# Nanobody substitutions against an HPt domain-containing protein

The target is an HPt domain-containing protein from Candidatus Rokubacteria bacterium.

Target sequence: MAEQDVDGECPIDLESAREYAGDDEALLCELFAVFLREARGHVTALRDAFRAGRAGDVMDLAHTLKGSLRLLGAPATALLAEQLEIGGRSSQLEGLGPVVEQFDREMARLFQWVETRLTTPAPGKTIAPETA

Starting nanobody, numbered sequentially along the chain: QVQLQESGGGLVQAGGSLRLSCAASGSDFILYIVDWDRQAPGKQRELVATIFRGGTTNYADSVKGRFTISRDNAKNTVYLQMNSLKPEDTAVYYCNALIRPADGRFKDYWGQGTQVTVSS

The predicted pose of the binder on its target:
Amino acid sequence: MAEQDVDGECPIDLESAREYAGDDEALLCELFAVFLREARGHVTALRDAFRAGRAGDVMDLAHTLKGSLRLLGAPATALLAEQLEIGGRSSQLEGLGPVVEQFDREMARLFQWVETRLTTPAPGKTIAPETA
Amino acid sequence: QVQLQESGGGLVQAGGSLRLSCAASGSDFILYIVDWDRQAPGKQRELVATIFRGGTTNYADSVKGRFTISRDNAKNTVYLQMNSLKPEDTAVYYCNALIRPADGRFKDYWGQGTQVTVSS
């Protein structure tokens, strides 16, 4: 299963992500690390706000997630966040349950992909930069 | 805390120009994405222009060639230069920013909007 998951669909347009970061590889790695640290909490908070009918919170969290996803080169997932943002802004959350479920699935794929990318060094002998 | 301050809206005749500003102030922070959106009466909010930290820009088809988004990092300010304005550009314009403050969390900020009215 592992080869097909990695090769079958890349959820991130890495060329765009590099360009948006100004071709700064260290910044891009930092953006990936911050994404893993923060976005799970935002996704959980968004789901909780949706279930509670707190449309303003859905709007705010979805907009922030949309921005993060655009920056990381994940426009398809950003589009799902945009749908949730629009629903929150108009206070029309009815019928968005399937969008929330799809968004959760796509975010889980992104977390897995980003974690794999950060923990799977490129072919070569160089160990991570020395800290000692 | 980061605050966004918009300015530059107003009334202008068709064919004229306006320059909108979105100034960010506060503690140490990084502006990652700044969008200008607009909303005309009875319409959905529309993304007009985007600038990323790396300098890449993007524009809605309806404004390409007429509007220019730019940033001045020394002032933490993003501009929207609007030339050859048309009555259909009449809308409330919003500045939205994805920011990382010194505490390391991404946060999203909105301005309150500024009215642009283009008369025939």

Every effect reported here rests on a computed assessment of a predicted complex, so neither structures nor outcomes are measured.

## G54S

Binder Gly54, in CDR2, makes a backbone-to-backbone hydrogen bond with target Tyr20. With serine here, the mutant ranks far worse than the starting design, which remains the running best. No reliable binding pose is predicted. The loop may need a backbone shape or a close approach to the target that glycine allows and a side chain hinders.

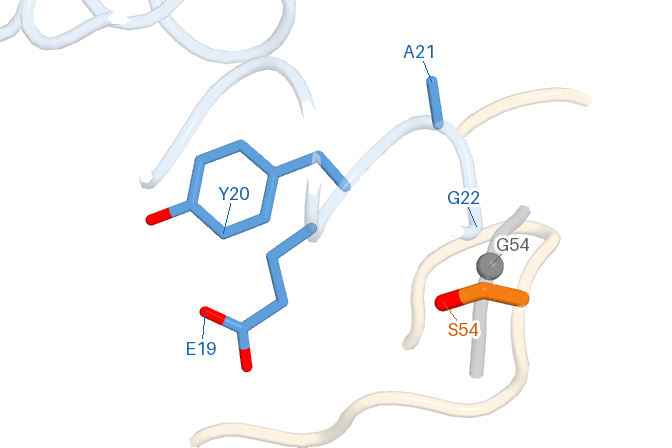
G54S overlaid on the earlier pose, with the old residue in gray, the new one in orange and target Glu19, Tyr20, Ala21 and Gly22 in blue. These views use one predicted model apiece and draw its polar contacts as dashes; a bond that most other predictions lack is treated as absent in the text.

## D35V

In CDR1, binder Asp35 forms a salt bridge with target Arg70. Substituting valine is predicted to be very harmful. The nanobody can no longer be placed with confidence, plausibly because the arginine's positive charge would face a hydrophobic group where it had a carboxylate partner.

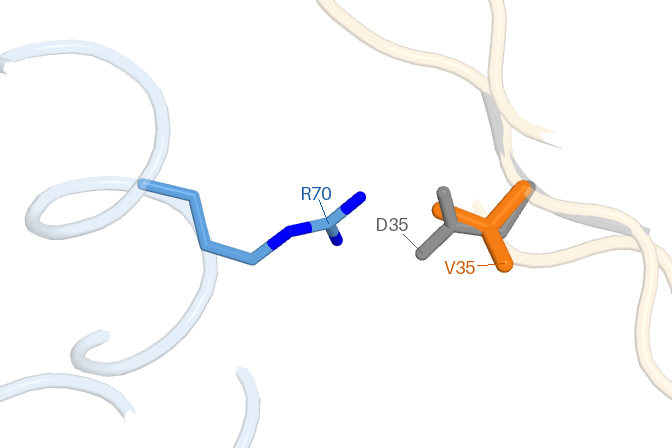
D35V superimposed on the earlier pose, beside target Arg70.

## Y32R

This mutant puts arginine in place of binder Tyr32, a CDR1 residue lying against target Leu27, Leu31 and Leu71. Predicted binding is sharply reduced. There is no dependable pose to inspect, but a patch of leucines would offer a charged group little in return for the water it must shed.

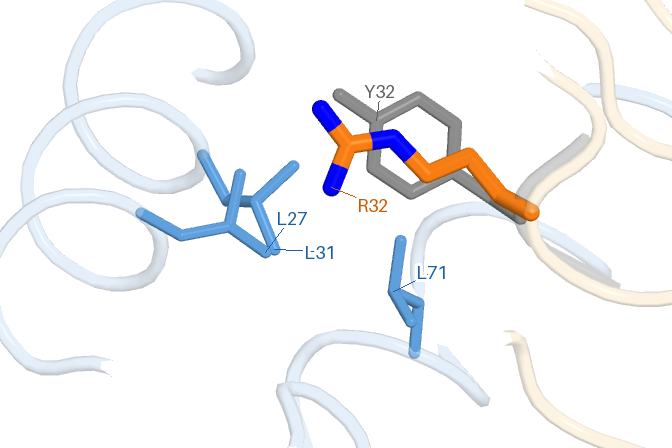
Y32R laid onto the earlier pose, with target Leu27, Leu31 and Leu71.

## L98Y

Binder Leu98, in CDR3, rests on Gly67 in a target helix. With tyrosine, the modelled interface improves greatly, and this mutant becomes the running best.

Tyr98 still covers target Gly67, and it also packs against target His63 and hydrogen-bonds to its side chain and backbone. Binder Phe106 shifts from target Leu31 and Val34 to Gly67 and Ser68. A glycine leaves a flat spot on a helix, which probably suits a ring, while the hydroxyl can reach polar partners beyond it.

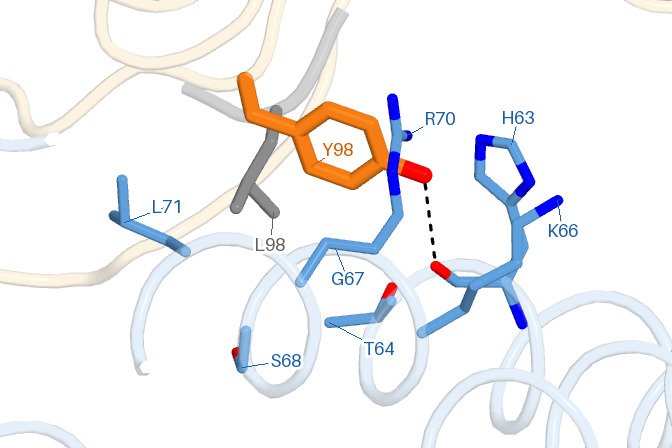
L98Y among target residues including His63, Thr64, Gly67 and Ser68.

## Y98F

Phenylalanine removes just the hydroxyl from binder Tyr98, which hydrogen-bonds to target His63 and packs against His63 and Gly67. The mutant ranks worse than the running best. The ring leaves His63 and lies on target Gly67, Ser68 and Leu71, while binder Phe106 returns to its earlier partners. The hydroxyl thus appears to contribute both by bonding and by positioning the ring.

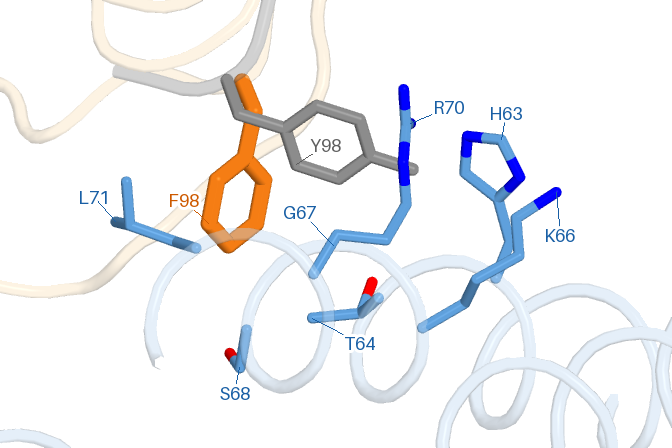
Y98F with target His63, Gly67, Ser68, Leu71 and their neighbours.

## Y32H

Here histidine replaces binder Tyr32 on target Leu27, Leu31 and Leu71. The substitution is predicted to be harmful. His32 touches the same leucines, so the contacts alone do not explain the result. A smaller, more polar ring may simply cover this hydrophobic patch less well.

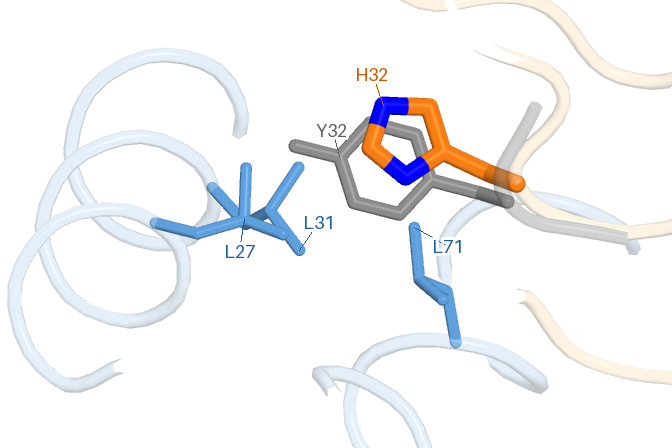
Y32H beside target Leu27, Leu31 and Leu71.

## R105S

Binder Arg105, in CDR3, lies against target Glu38. With serine in its place, predicted binding is improved, and R105S joins L98Y in the running best.

Ser105 only grazes Glu38, and binder Tyr98 picks up contact with target Thr64. Despite the opposite charges, the arginine has no modelled salt bridge with Glu38. Removing such a long, flexible side chain may therefore cost little and let the loop settle better.

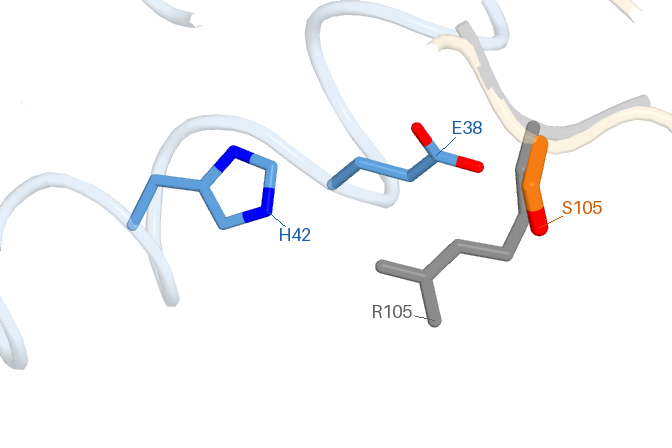
R105S with target Glu38 and His42.

## Y98T

Binder Tyr98 now spans target His63, Thr64 and Gly67, still hydrogen-bonded to His63. When it becomes threonine, the modelled interface deteriorates badly. Thr98 scarcely reaches Gly67, and binder Tyr32 loses target Leu31. A hydroxyl seems to be of little use here without the ring's length and surface.

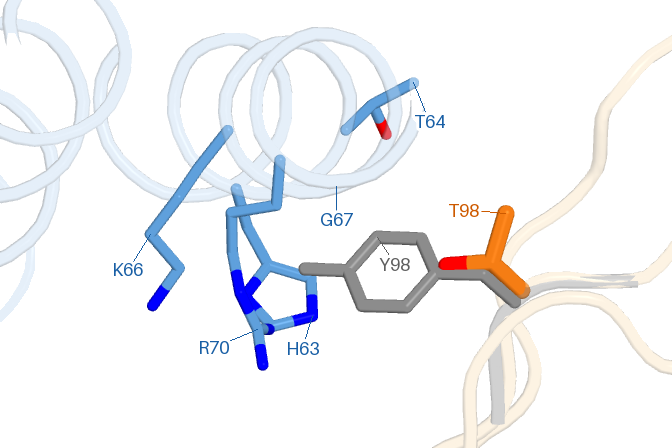
Y98T shown with target His63, Thr64, Lys66, Gly67 and Arg70.

## F52V

In CDR2, binder Phe52 contacts target Tyr20 and Leu71. The valine mutant ranks far below the running best. Val52 touches target Glu19 and Tyr20 but misses Leu71, and the loop's contacts rearrange: binder Gly54 switches its backbone hydrogen bond from target Tyr20 to Glu19, and binder Thr56 comes off Tyr20. The larger ring probably helps hold CDR2 in register.

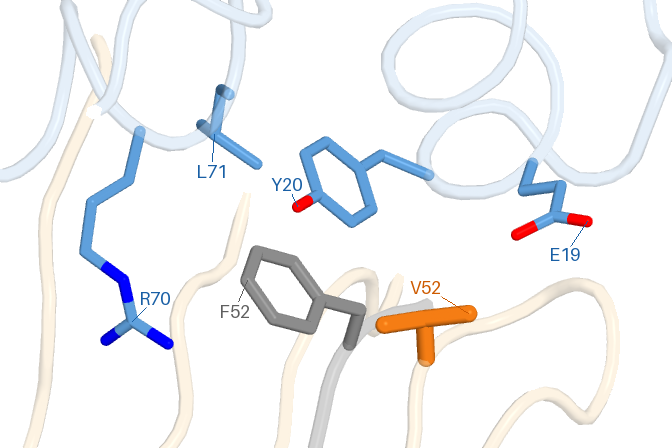
F52V among target Glu19, Tyr20, Arg70 and Leu71.

## G54Y

Tyrosine takes the place of binder Gly54, whose backbone bonds to that of target Tyr20. Predicted binding is greatly reduced. The new ring does find contacts, on target Ala21, Gly22 and Leu27, but binder Arg45 ends up near the like-charged target Arg89. Since small serine also fares badly, the likelier problem is the loss of glycine itself.

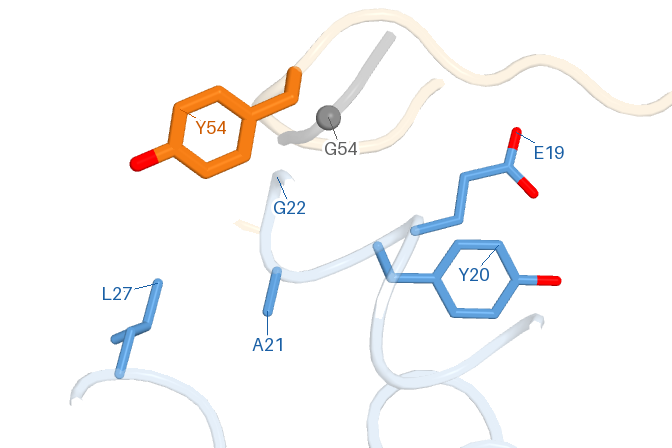
G54Y with target Glu19, Tyr20, Ala21, Gly22 and Leu27.

## T50Q

Binder Thr50, in CDR2, hydrogen-bonds to target Arg70. Glutamine here is predicted to be strongly harmful, and no trustworthy pose emerges. Glutamine can form hydrogen bonds too, but its extra length may crowd the spot where Arg70 meets binder Asp35.

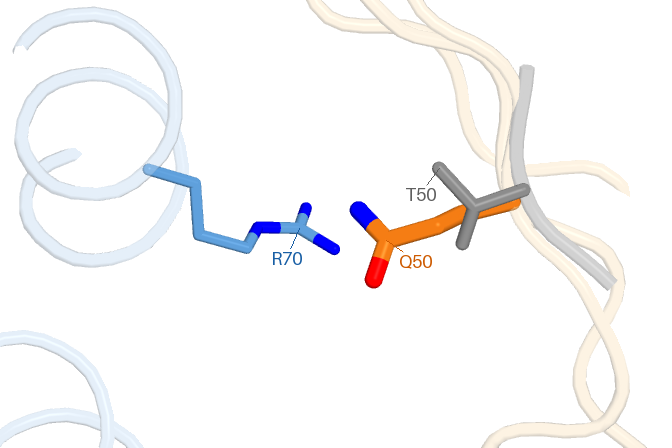
T50Q next to target Arg70.

## F106L

In CDR3, binder Phe106 sits against target Gly67, Ser68 and Leu71, with its backbone hydrogen-bonded to target Glu38. With leucine, the modelled interface deteriorates. Leu106 retains only Ser68, and binder Arg45 approaches target Arg89. Hydrophobicity alone appears insufficient, perhaps because leucine cannot cover as much of the helix as a flat ring.

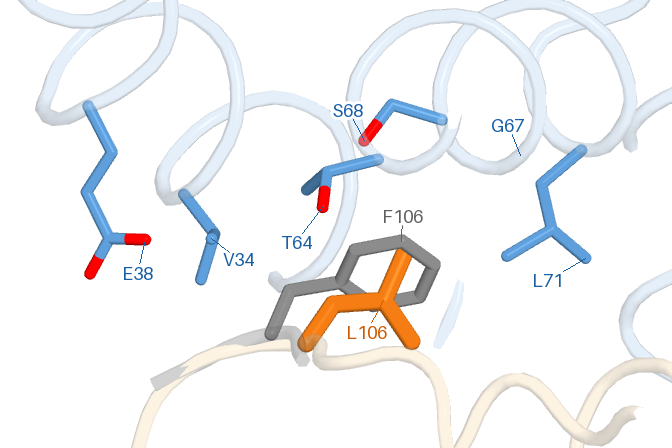
F106L among target residues including Glu38, Gly67, Ser68 and Leu71.

## F106S

Serine now replaces the same binder Phe106, the partner of target Glu38, Gly67, Ser68 and Leu71. This mutant ranks much worse than the running best, and its placement on the target is uncertain. A small polar side chain presumably gives up even the partial packing that leucine supplies.

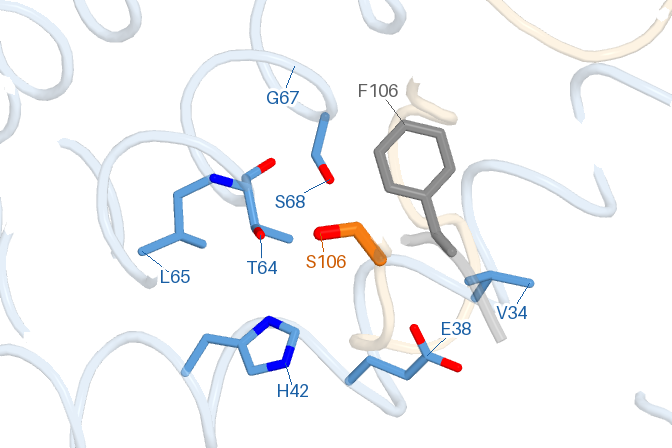
F106S overlaid on the earlier pose, with target Glu38, Gly67, Ser68 and nearby residues.

## Y98Q

This substitution exchanges binder Tyr98, bonded to target His63 and lying over Thr64 and Gly67, for glutamine. Predicted binding is reduced by a wide margin. Gln98 keeps Gly67 but bonds to the backbone of target Ser68 instead of His63. Binder Phe106 loses target Gly67 and Ser68, and binder Asp108 loses a hydrogen bond to target Thr64. A flexible polar chain apparently finds a different partner and unsettles its neighbours.

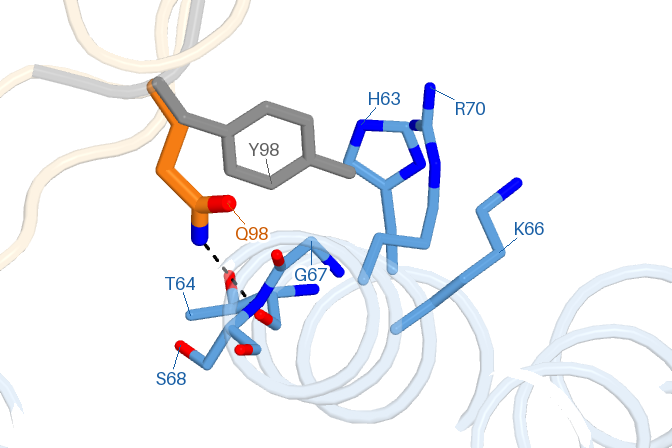
Y98Q alongside target residues including His63, Thr64, Gly67 and Ser68.

## N96W

In the running best, binder Asn96 in CDR3 hydrogen-bonds to target His63. Tryptophan at this position is predicted to be very harmful. Trp96 both bonds to and packs against His63, but binder Tyr98 loses its hold on that histidine and moves toward target Ser68 and Leu71. The bulky indole probably displaces a more valuable interaction than it provides.

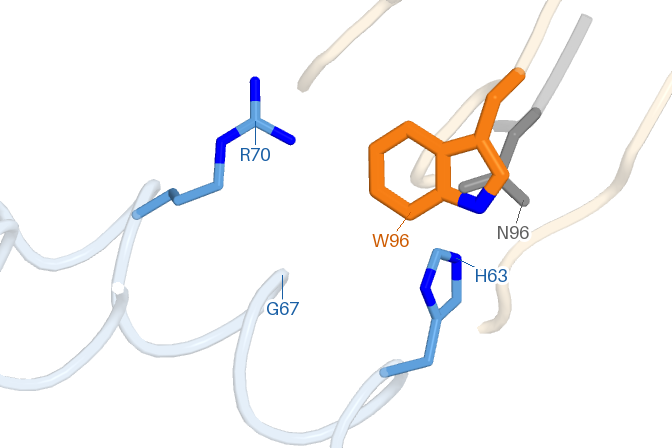
N96W with target His63, Gly67 and Arg70.

## Y32A

Alanine strips the ring from binder Tyr32, which covers target Leu27, Leu31 and Leu71. The mutant ranks worse. Ala32 reaches only Leu71, binder Phe52 loses that leucine, and the hydrogen bonding from binder Asn96 and Tyr98 to target His63 is partly lost. Together with the histidine and arginine mutants, this suggests that the patch prefers a large ring but tolerates a small side chain better than a charged one.

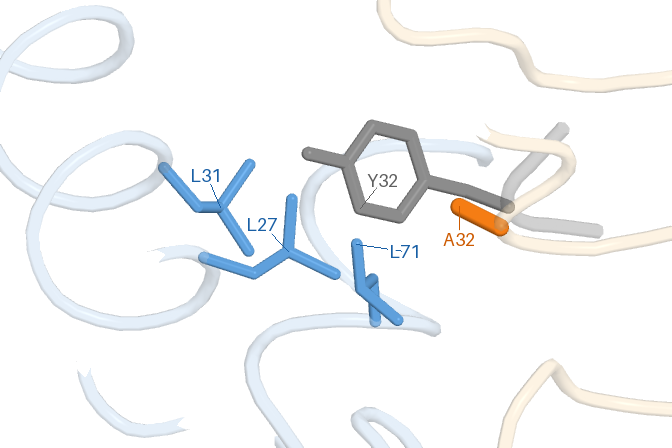
Y32A facing target Leu27, Leu31 and Leu71.

## F106P

Proline replaces binder Phe106, whose ring meets target Gly67, Ser68 and Leu71 and whose backbone bonds to target Glu38. The modelled interface deteriorates severely. Pro106 touches only Leu71, and binder Tyr98 loses its hydrogen bonds to target His63. Proline lacks both the aromatic surface and a backbone NH, and its rigidity may also distort CDR3.

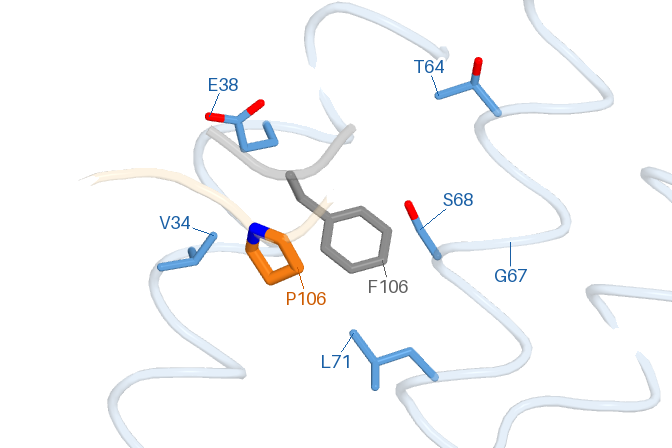
F106P with target Val34, Glu38, Thr64, Gly67, Ser68 and Leu71.

## N58Q

Binder Asn58, in CDR2, has no consistent contact with the target. Glutamine here is predicted to be helpful, and the substitution is carried into the running best. Gln58 hydrogen-bonds to target Tyr20. The extra methylene probably brings the same amide group within reach, with no existing contact to give up.

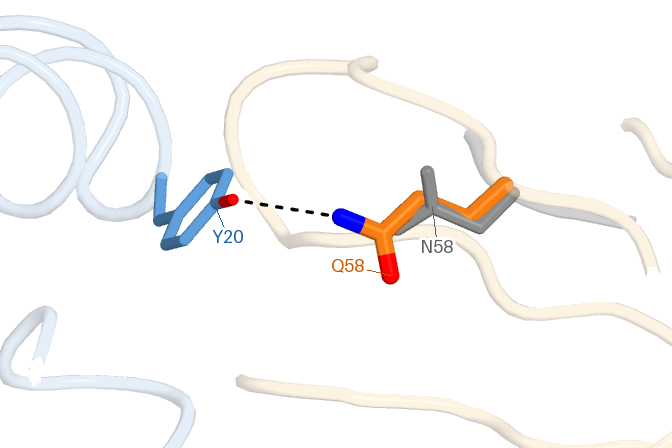
N58Q beside target Tyr20.

## L98Y+R105S+N58Q

The best design overall carries L98Y+R105S+N58Q. It ranks far better than the starting nanobody, and its interface is predicted with confidence.

Final sequence: QVQLQESGGGLVQAGGSLRLSCAASGSDFILYIVDWDRQAPGKQRELVATIFRGGTTQYADSVKGRFTISRDNAKNTVYLQMNSLKPEDTAVYYCNAYIRPADGSFKDYWGQGTQVTVSS

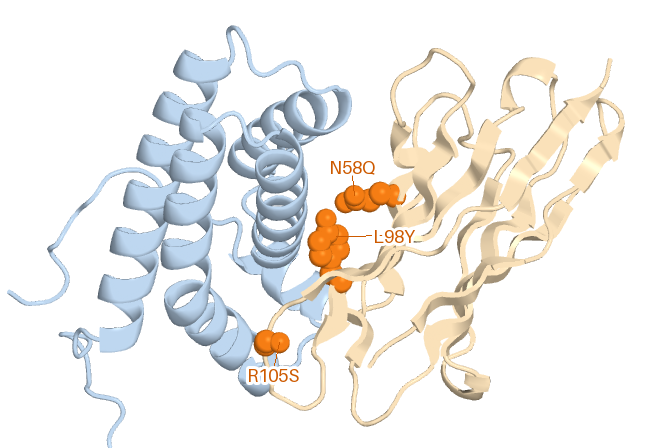
The whole final complex, with the target in pale blue, the binder in pale orange and the side chains of L98Y+R105S+N58Q as orange spheres.

## What this target wants from a binder

The predictions favor aromatic side chains over the target helix running from His63 to Leu71. Tyrosine does best among the residues tried at binder position 98, where it covers target Gly67 and hydrogen-bonds to His63. Phenylalanine is preferred beside it at 106, and tyrosine at 32 suits the patch formed by target Leu27, Leu31 and Leu71.

Around these rings, the models favor polar groups of suitable length. Binder Asp35 and Thr50 engage target Arg70, and binder Asn96 shares target His63 with Tyr98. Target Tyr20 is held by the binder's Phe52 ring, Gly54 backbone and Gln58 amide. At binder position 105, a small serine is preferred to arginine.

The changes to avoid, by these predictions, are shrinking the aromatic residues, placing a positive charge on the leucine patch, removing the acidic partner of target Arg70, giving binder position 54 a side chain, and adding bulk at 50 or 96. As G54Y and N96W suggest, new contacts are unlikely to improve predicted binding when they come at the cost of established ones.